# Designing a nanobody against a Lolium SUMO

The target was small ubiquitin-related modifier (SUMO) from the grass Lolium, a protein that cells attach to other proteins to regulate them. Its binding site spanned a strand (target residues 26–31), an adjacent helix (within 39–47) and nearby loops. All structures and outcomes here came from prediction, and none from experiment.

Target sequence: MSGVTSGGGGGDGRMNVKVKGQDGEEVFFRVKGSTRLKKLMNAYCDHKSMRANSFVFLFDGHRINGEQTPGELEMEEGDTIAAMLPQTGG

Starting nanobody: QVQLVESGGGLVQPGGSLRLSCAASGFTISRTNTGWFRQDPGKEREFVAALWYDGDLEAYADSVKGRFTISRDNAKNTLYLQMNNPKPEDTAVYYCARSKVGSGGELYGGELYWGQGTQVTVSS

Co-folded model of the target and the binder:
């Protein structure tokens, strides 16, 4: 059971996915195709100093939810997720 | 008590490389989300890179993507930033940071534990 588990990247086939906000800022993530997108979504919220669920995330024009994975969405290397503030009044 | 001590900064030529270290004490680095930020004098602190506690996610600012790599050595309780192909605009004081909360709200709420920083200067 001696697996090599290290924090930080490696040559394990992860893909680069970027998140682009309405302000034009992009954050690049390295994720596995099997990583639940909620981790990326929460990370983006934290980066913007906002609480979880502060943004609506879109891929290919469709809202994604946190239980989906890059593999399930058939994302490719370098794909973009758009982060949008909700249009509700509060 | 939580302590983060950065080292490894200095003068580097464009196109060279430099590795920053952040020695952590008072907590186990592999149980928290950690990252690197940088700041020019008179400007706001800028996100550089982050590494999630379980190693499943890394994040990078656009300005350093493909050039800098975040990593850690759990046995040494140390976070690293490998800076390849640095550019003059990478000149800054680099800070190691730890979120105050575990998983979930990484780099949460603007309240982080910070180190004292290490200066990196990329000369022309």
């Amino acid at each position: 059971m001696s697996g090599v588990t290290s924090g930080g990247g490696g040559g394990d086939g992860r893909m680069n996915v970027k998140v682009k906000g309405q302000d034009g800022e992009e954050v690049f993530f390295r994720v596995k195709g099997s990583t639940r997108l909620k981790k990326l979504m929460n990370a983006y919220c934290d980066h913007k100093s906002m609480r979880a669920n502060s943004f609506v995330f879109l891929f290919d024009g469709h809202r994604i939810n946190g239980e989906q994975t890059p593999g399930e969405l058939e994302m490719e290397e370098g794909d973009t997720i758009a982060a949008m503030l909700p249009q509700t009044g509060g | 008590q939580v302590q983060l001590v950065e080292s490894g900064g200095g003068l580097v030529q464009p196109g060279g490389s430099l590795r920053l270290s952040c020695a952590a004490s008072g907590f186990t680095i592999s149980r928290t989300n950690t990252g690197w930020f940088r700041q020019d004098p008179g400007k706001e602190r800028e996100f550089v890179a982050a590494l999630w506690y379980d190693g499943d996610l890394e994040a990078y600012a656009d300005s350093v993507k493909g050039r800098f790599t975040i990593s850690r050595d759990n046995a040494k309780n140390t976070l690293y930033l490998q800076m390849n192909n640095p550019k003059p605009e990478d000149t800054a004081v680099y800070y190691c940071a730890r979120s105050k909360v575990g998983s979930g709200g990484e780099l949460y709420g603007g309240e982080l534990y910070w180190g004292q920083g290490t200066q990196v200067t990329v000369s022309s």

Numbering is sequential along each chain, with no antibody scheme. Each variant was built from and compared with the parent, the best design up to that point.

At the start, the binder's CDR2 loop faced target R14, R30, K32 and K39, while CDR3 lay near target D46. Binder E58 and Y60 made backbone hydrogen bonds to the target strand.

## CDR3 and CDR2 beside the helix

The first variant, G105→K in CDR3, left predicted affinity unchanged. Neither residue touched the target steadily. Binder E106 lost its like-charge contact with target D46, to no evident benefit.

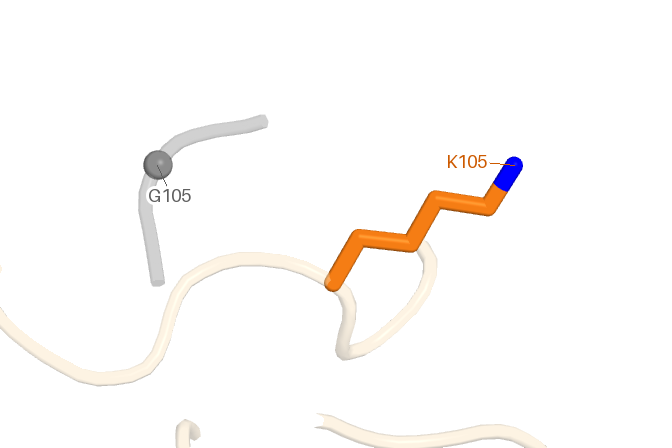
G105→K, with the old binder overlaid on the new pose, the old side chain gray and the new orange; target residues, blue in close-ups, are too distant to appear. Here and below, any dashes link polar atoms that lie close in one sampled model; a bond that most other predictions lack is treated as absent in the text.

G102→Y, also in CDR3, gave a predicted gain and became the parent. Contacts did not explain it, since neither residue had a steady one. Replacing a flexible glycine may have restricted the loop.

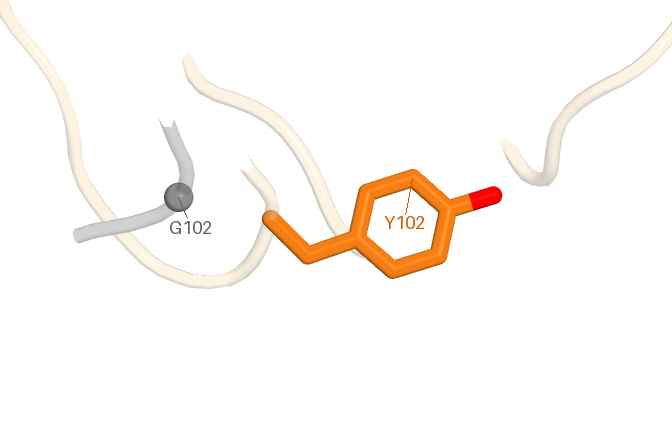
G102→Y, with the old binder overlaid on the new pose and no target residue near enough to draw.

With L57→M in CDR2 and Y108→P in CDR3, predicted affinity increased, and both were carried forward. Methionine kept leucine's packing against target F29, V31 and K39 and also reached L40, plausibly a good fit for a flexible nonpolar chain. Proline gave up tyrosine's backbone hydrogen bond to target D46 and its packing on D46 and H47. Neither replacement could be credited alone.

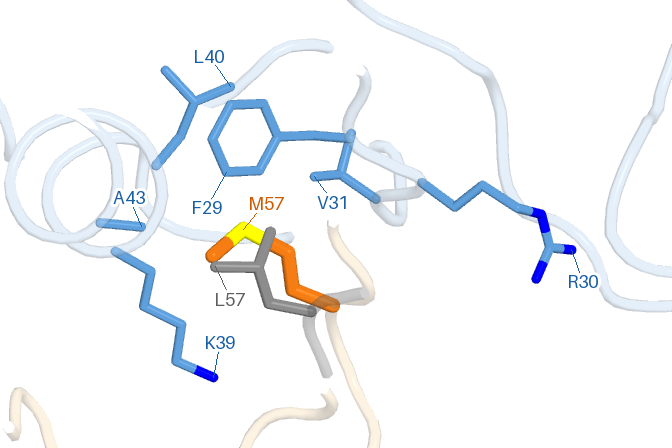
L57→M among target F29, V31, K39 and L40.

The pair D56→N and E106→I was predicted to weaken binding. Aspartate had formed salt bridges with target K32 and K39, which neutral asparagine only grazed. Position 106 had little contact to lose, so the missing charge at 56 seemed the likelier cause.

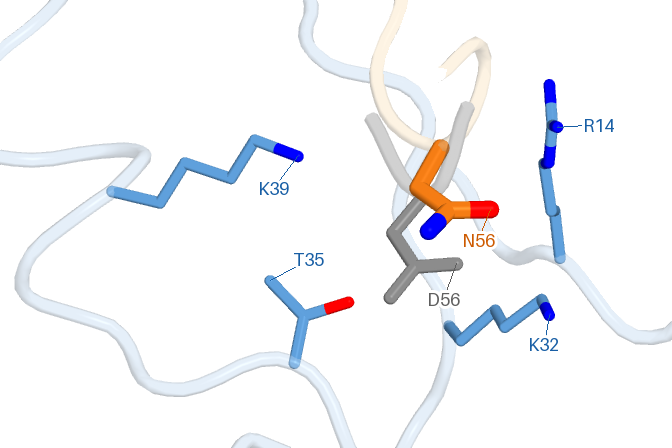
D56→N near target R14, K32, T35 and K39.

Y53→K in CDR2 ranked level with the parent. Neither side chain engaged the target steadily. Binder D56 lost its bridge to target K32 and gained packing on K39, suggesting that the K32 bridge was dispensable.

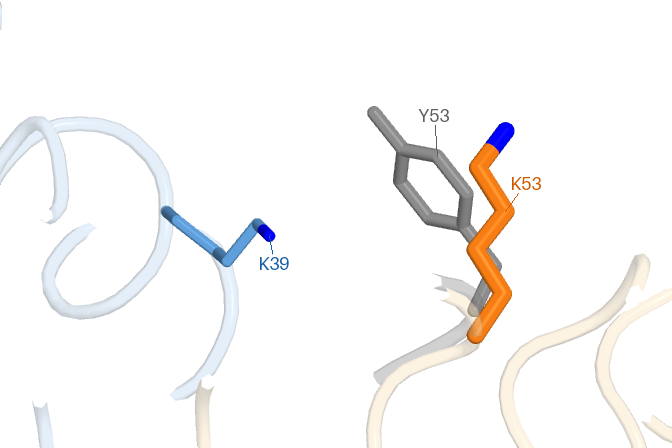
Y53→K with target K39.

A large predicted loss followed W52→E with G55→A, both in CDR2. Tryptophan had packed against target K39 and A43; glutamate kept only K39, and the pose shifted. Alanine preserved the backbone hydrogen bond to target R14. Losing the broad ring against the helix probably hurt, though alanine may have contributed.

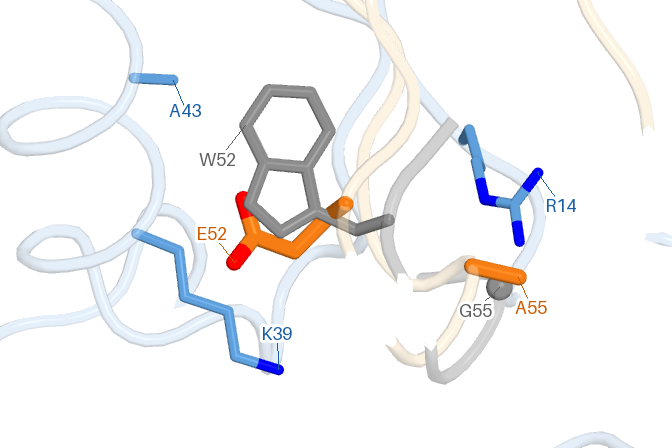
W52→E and G55→A with target R14, K39 and A43.

Combining M57→L with E106→Y decreased predicted affinity. Leucine no longer reached target L40, while tyrosine added packing on target N42 and D46, where glutamate had made only slight contact. The extra contacts did not yield a better design, and either replacement could have been responsible.

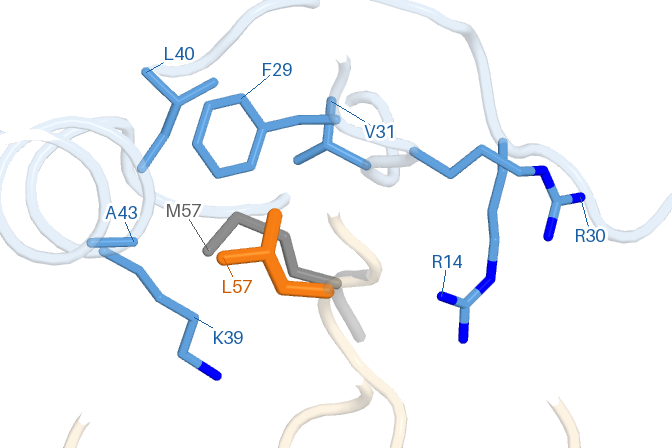
M57→L beside target F29, V31, K39 and L40.

## CDR2 along the strand and loops

G55→S with E58→W ranked lower. Both positions kept their backbone hydrogen bonds, to target R14 and R30 respectively. Tryptophan packed against both arginines but could not replace glutamate's salt bridge to R30, a plausible source of the loss.

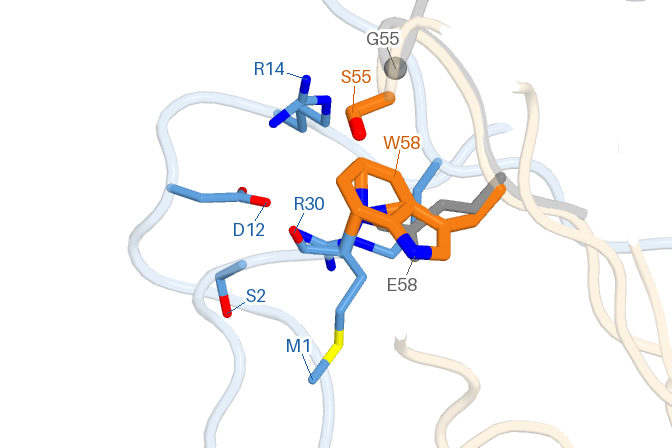
G55→S and E58→W near target R14 and R30.

G55→H together with M57→L made no appreciable difference to predicted binding. Histidine kept the backbone bond to target R14 and added packing against it. This time leucine did reach target L40, so that contact was not unique to methionine.

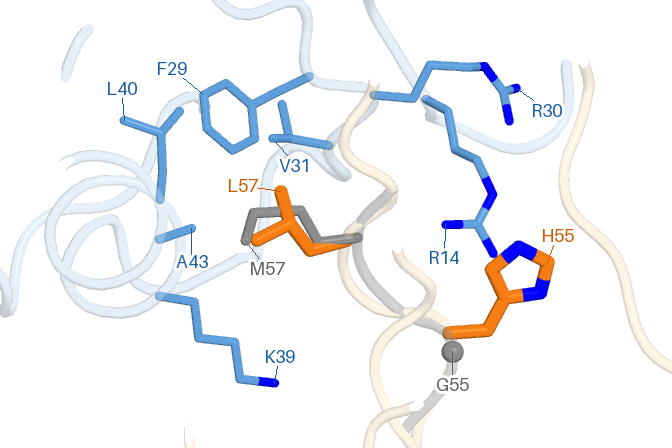
G55→H and M57→L with target R14, F29, V31, K39 and L40.

Predicted affinity decreased sharply with D56→Q and E58→Q. The salt bridges from 56 to target K32 and K39 disappeared, as did the one from 58 to target R30, although the backbone bond to R30 survived. Neutral amides apparently could not stand in for acids on this positively charged surface.

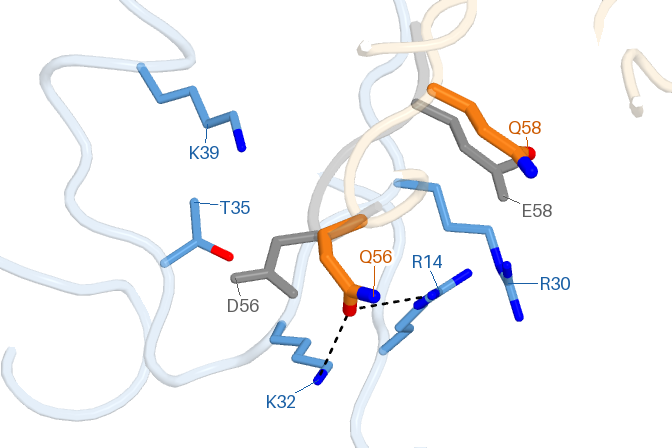
D56→Q and E58→Q facing target R14, R30, K32 and K39.

## The helix and its neighbouring basic residues

L107→I and G109→N in CDR3 left the ranking essentially as it was. Both positions only brushed the target around D46, before and after, so there was probably little at stake.

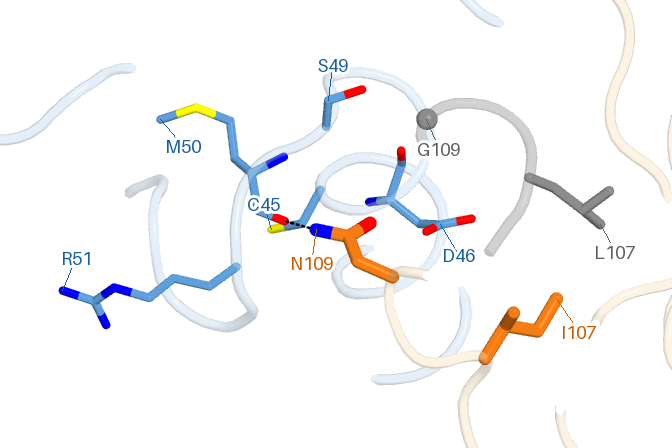
L107→I and G109→N near target D46 and S49, with the old binder overlaid on the new pose.

D54→L in CDR2 with G109→P was predicted to weaken binding greatly. Leucine could not maintain aspartate's salt bridge to target K39, and proline lost a faint contact with target D46. The pose shifted, and binder D56 lost its bridge to target K32. The missing acid was a likely cause, though proline could also have distorted CDR3.

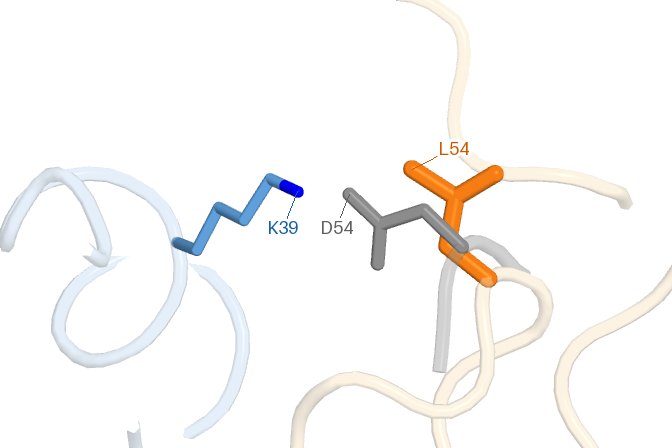
D54→L beside target K39.

The variant carrying D54→Y and D56→E ranked far lower. Tyrosine packed on target K39 in place of a salt bridge, and glutamate, despite its charge, bridged to neither target lysine. Binder W52 moved from target K39 to F29, and binder E58 lost its bridge to target R30. The charged network seemed to depend on geometry too.

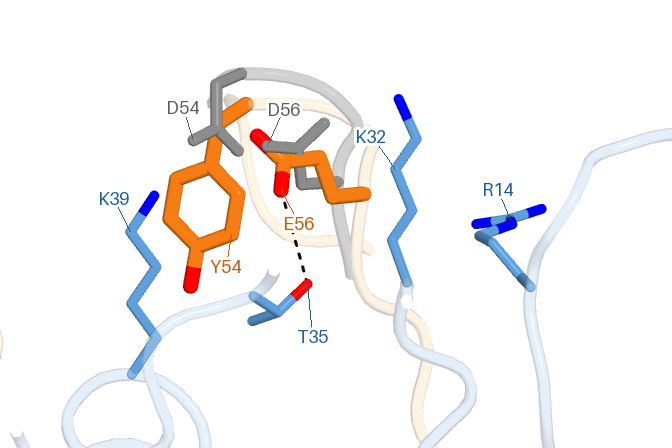
D54→Y and D56→E with target R14, K32, T35 and K39.

Y53→F plus E58→G produced a large predicted loss. Position 53 still had no steady contact. Glycine kept the backbone bond to target R30 but lost the packing and salt bridge, and may have loosened the binder's strand. Since 53 had tolerated lysine, 58 was the stronger suspect.

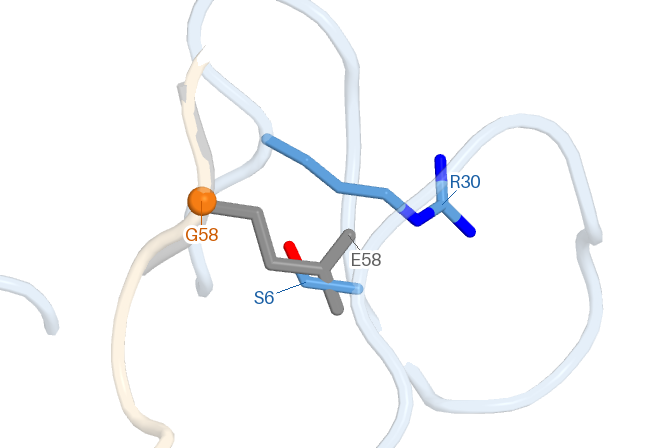
E58→G near target S6 and R30.

D54→E with L107→T was predicted to strengthen binding, and this variant became the parent. Glutamate kept the bridge to target K39, while threonine shed leucine's faint contacts with the helix. Binder D56 traded its salt bridge to target K32 for a backbone bond to that residue and a hydrogen bond to target T35. In this parent, binder E58 bridged to target R14 instead of R30. The longer acid may have let CDR2 settle differently, but its effect was not separated from threonine's.

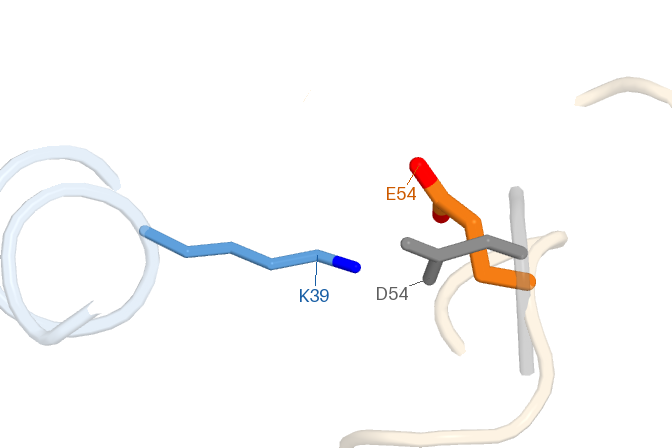
D54→E beside target K39.

Exchanging the acids, D56→E and E58→D, decreased predicted affinity. Aspartate at 58 bridged to both target R14 and R30, but glutamate at 56 lost the contacts with target K32, T35 and K39, making only a backbone bond to R14. The pose shifted, and binder W52 and E54 lost their hold on K39. Again the longer acid appeared to fit poorly at 56.

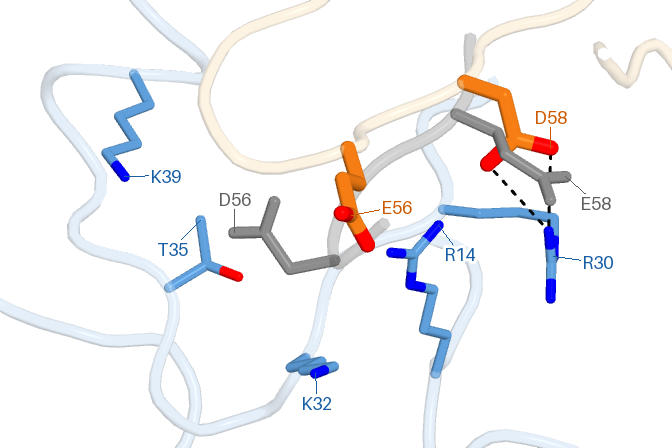
D56→E and E58→D among target R14, R30, K32, T35 and K39.

G55→E alone ranked lower. It formed a backbone bond to target R14, which glycine had only brushed in this parent, but no salt bridge. Binder D56 lost its hydrogen bonds to target K32 and T35, suggesting that the added acid disturbed its neighbour.

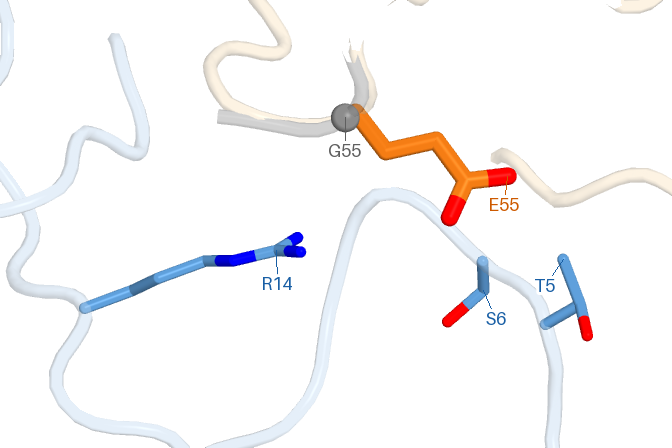
G55→E near target T5, S6 and R14.

With W52→D and D56→Q, predicted affinity decreased steeply. Aspartate gained a salt bridge to target K39 but lost tryptophan's packing on target A43. Glutamine gave up the K32 and K39 contacts, making only a backbone bond to target T35, and the pose shifted. The new bridge apparently could not offset these losses.

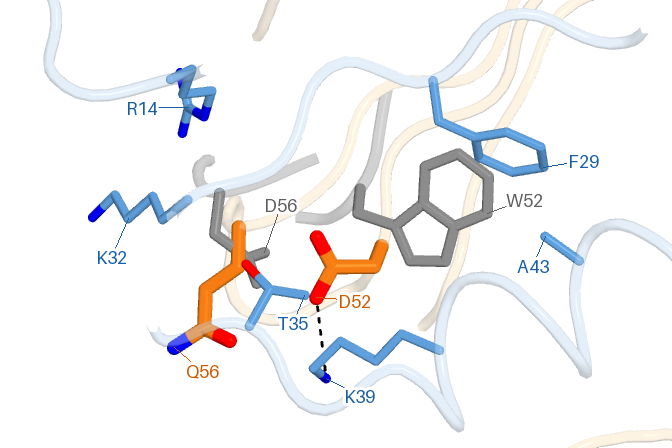
W52→D and D56→Q with target K32, T35, K39 and A43.

V101→L with Y102→A in CDR3 left predicted binding about the same. Only faint contacts with target D46 were lost. This suggested that the earlier gain at 102 did not require an aromatic ring.

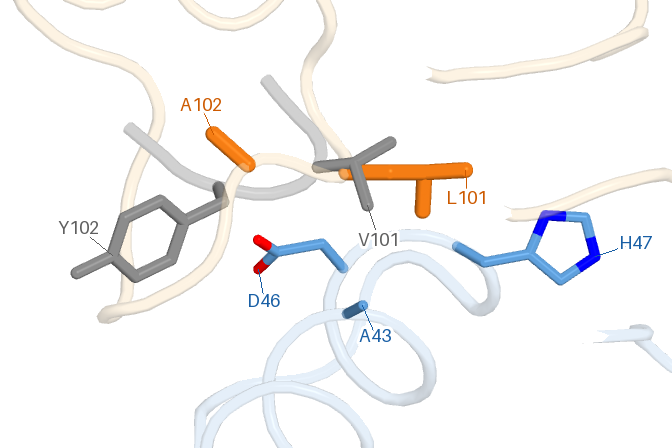
V101→L and Y102→A near target A43, D46 and H47.

## What this target wants from a binder

The best design carried D54→E, L57→M, G102→Y, L107→T and Y108→P. It ranked far higher than the start, with moderate confidence in its predicted interface.

Final nanobody: QVQLVESGGGLVQPGGSLRLSCAASGFTISRTNTGWFRQDPGKEREFVAALWYEGDMEAYADSVKGRFTISRDNAKNTLYLQMNNPKPEDTAVYYCARSKVYSGGETPGGELYWGQGTQVTVSS

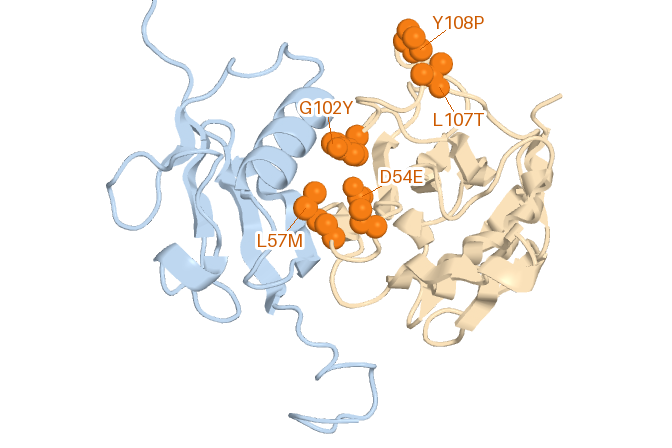
The final complex, with the target pale blue, the binder pale orange and side chains changed from the start as orange spheres.

The predictions favored an interface carried by CDR2, with three well-placed acids: binder E54 against target K39, the short D56 among target K32, T35 and K39, and E58 by target R14 and R30. They also favored a large aromatic at binder 52 against target K39 and A43, and a nonpolar chain at 57 against target F29, V31 and L40. Most of this evidence came from paired replacements.

Backbone bonds from binder 58 and 60 paired with the target strand. Framework F47 packed on target H47, and D62 and K65 on target F28, but the framework was never varied. CDR3 ended with no steady contacts, so any influence was probably indirect.

The predictions argued against neutralizing the three acids, lengthening the one at 56, replacing W52 with an acid, or adding glutamate at 55. Negative charge appeared to help only where it could reach a basic partner without displacing its neighbours.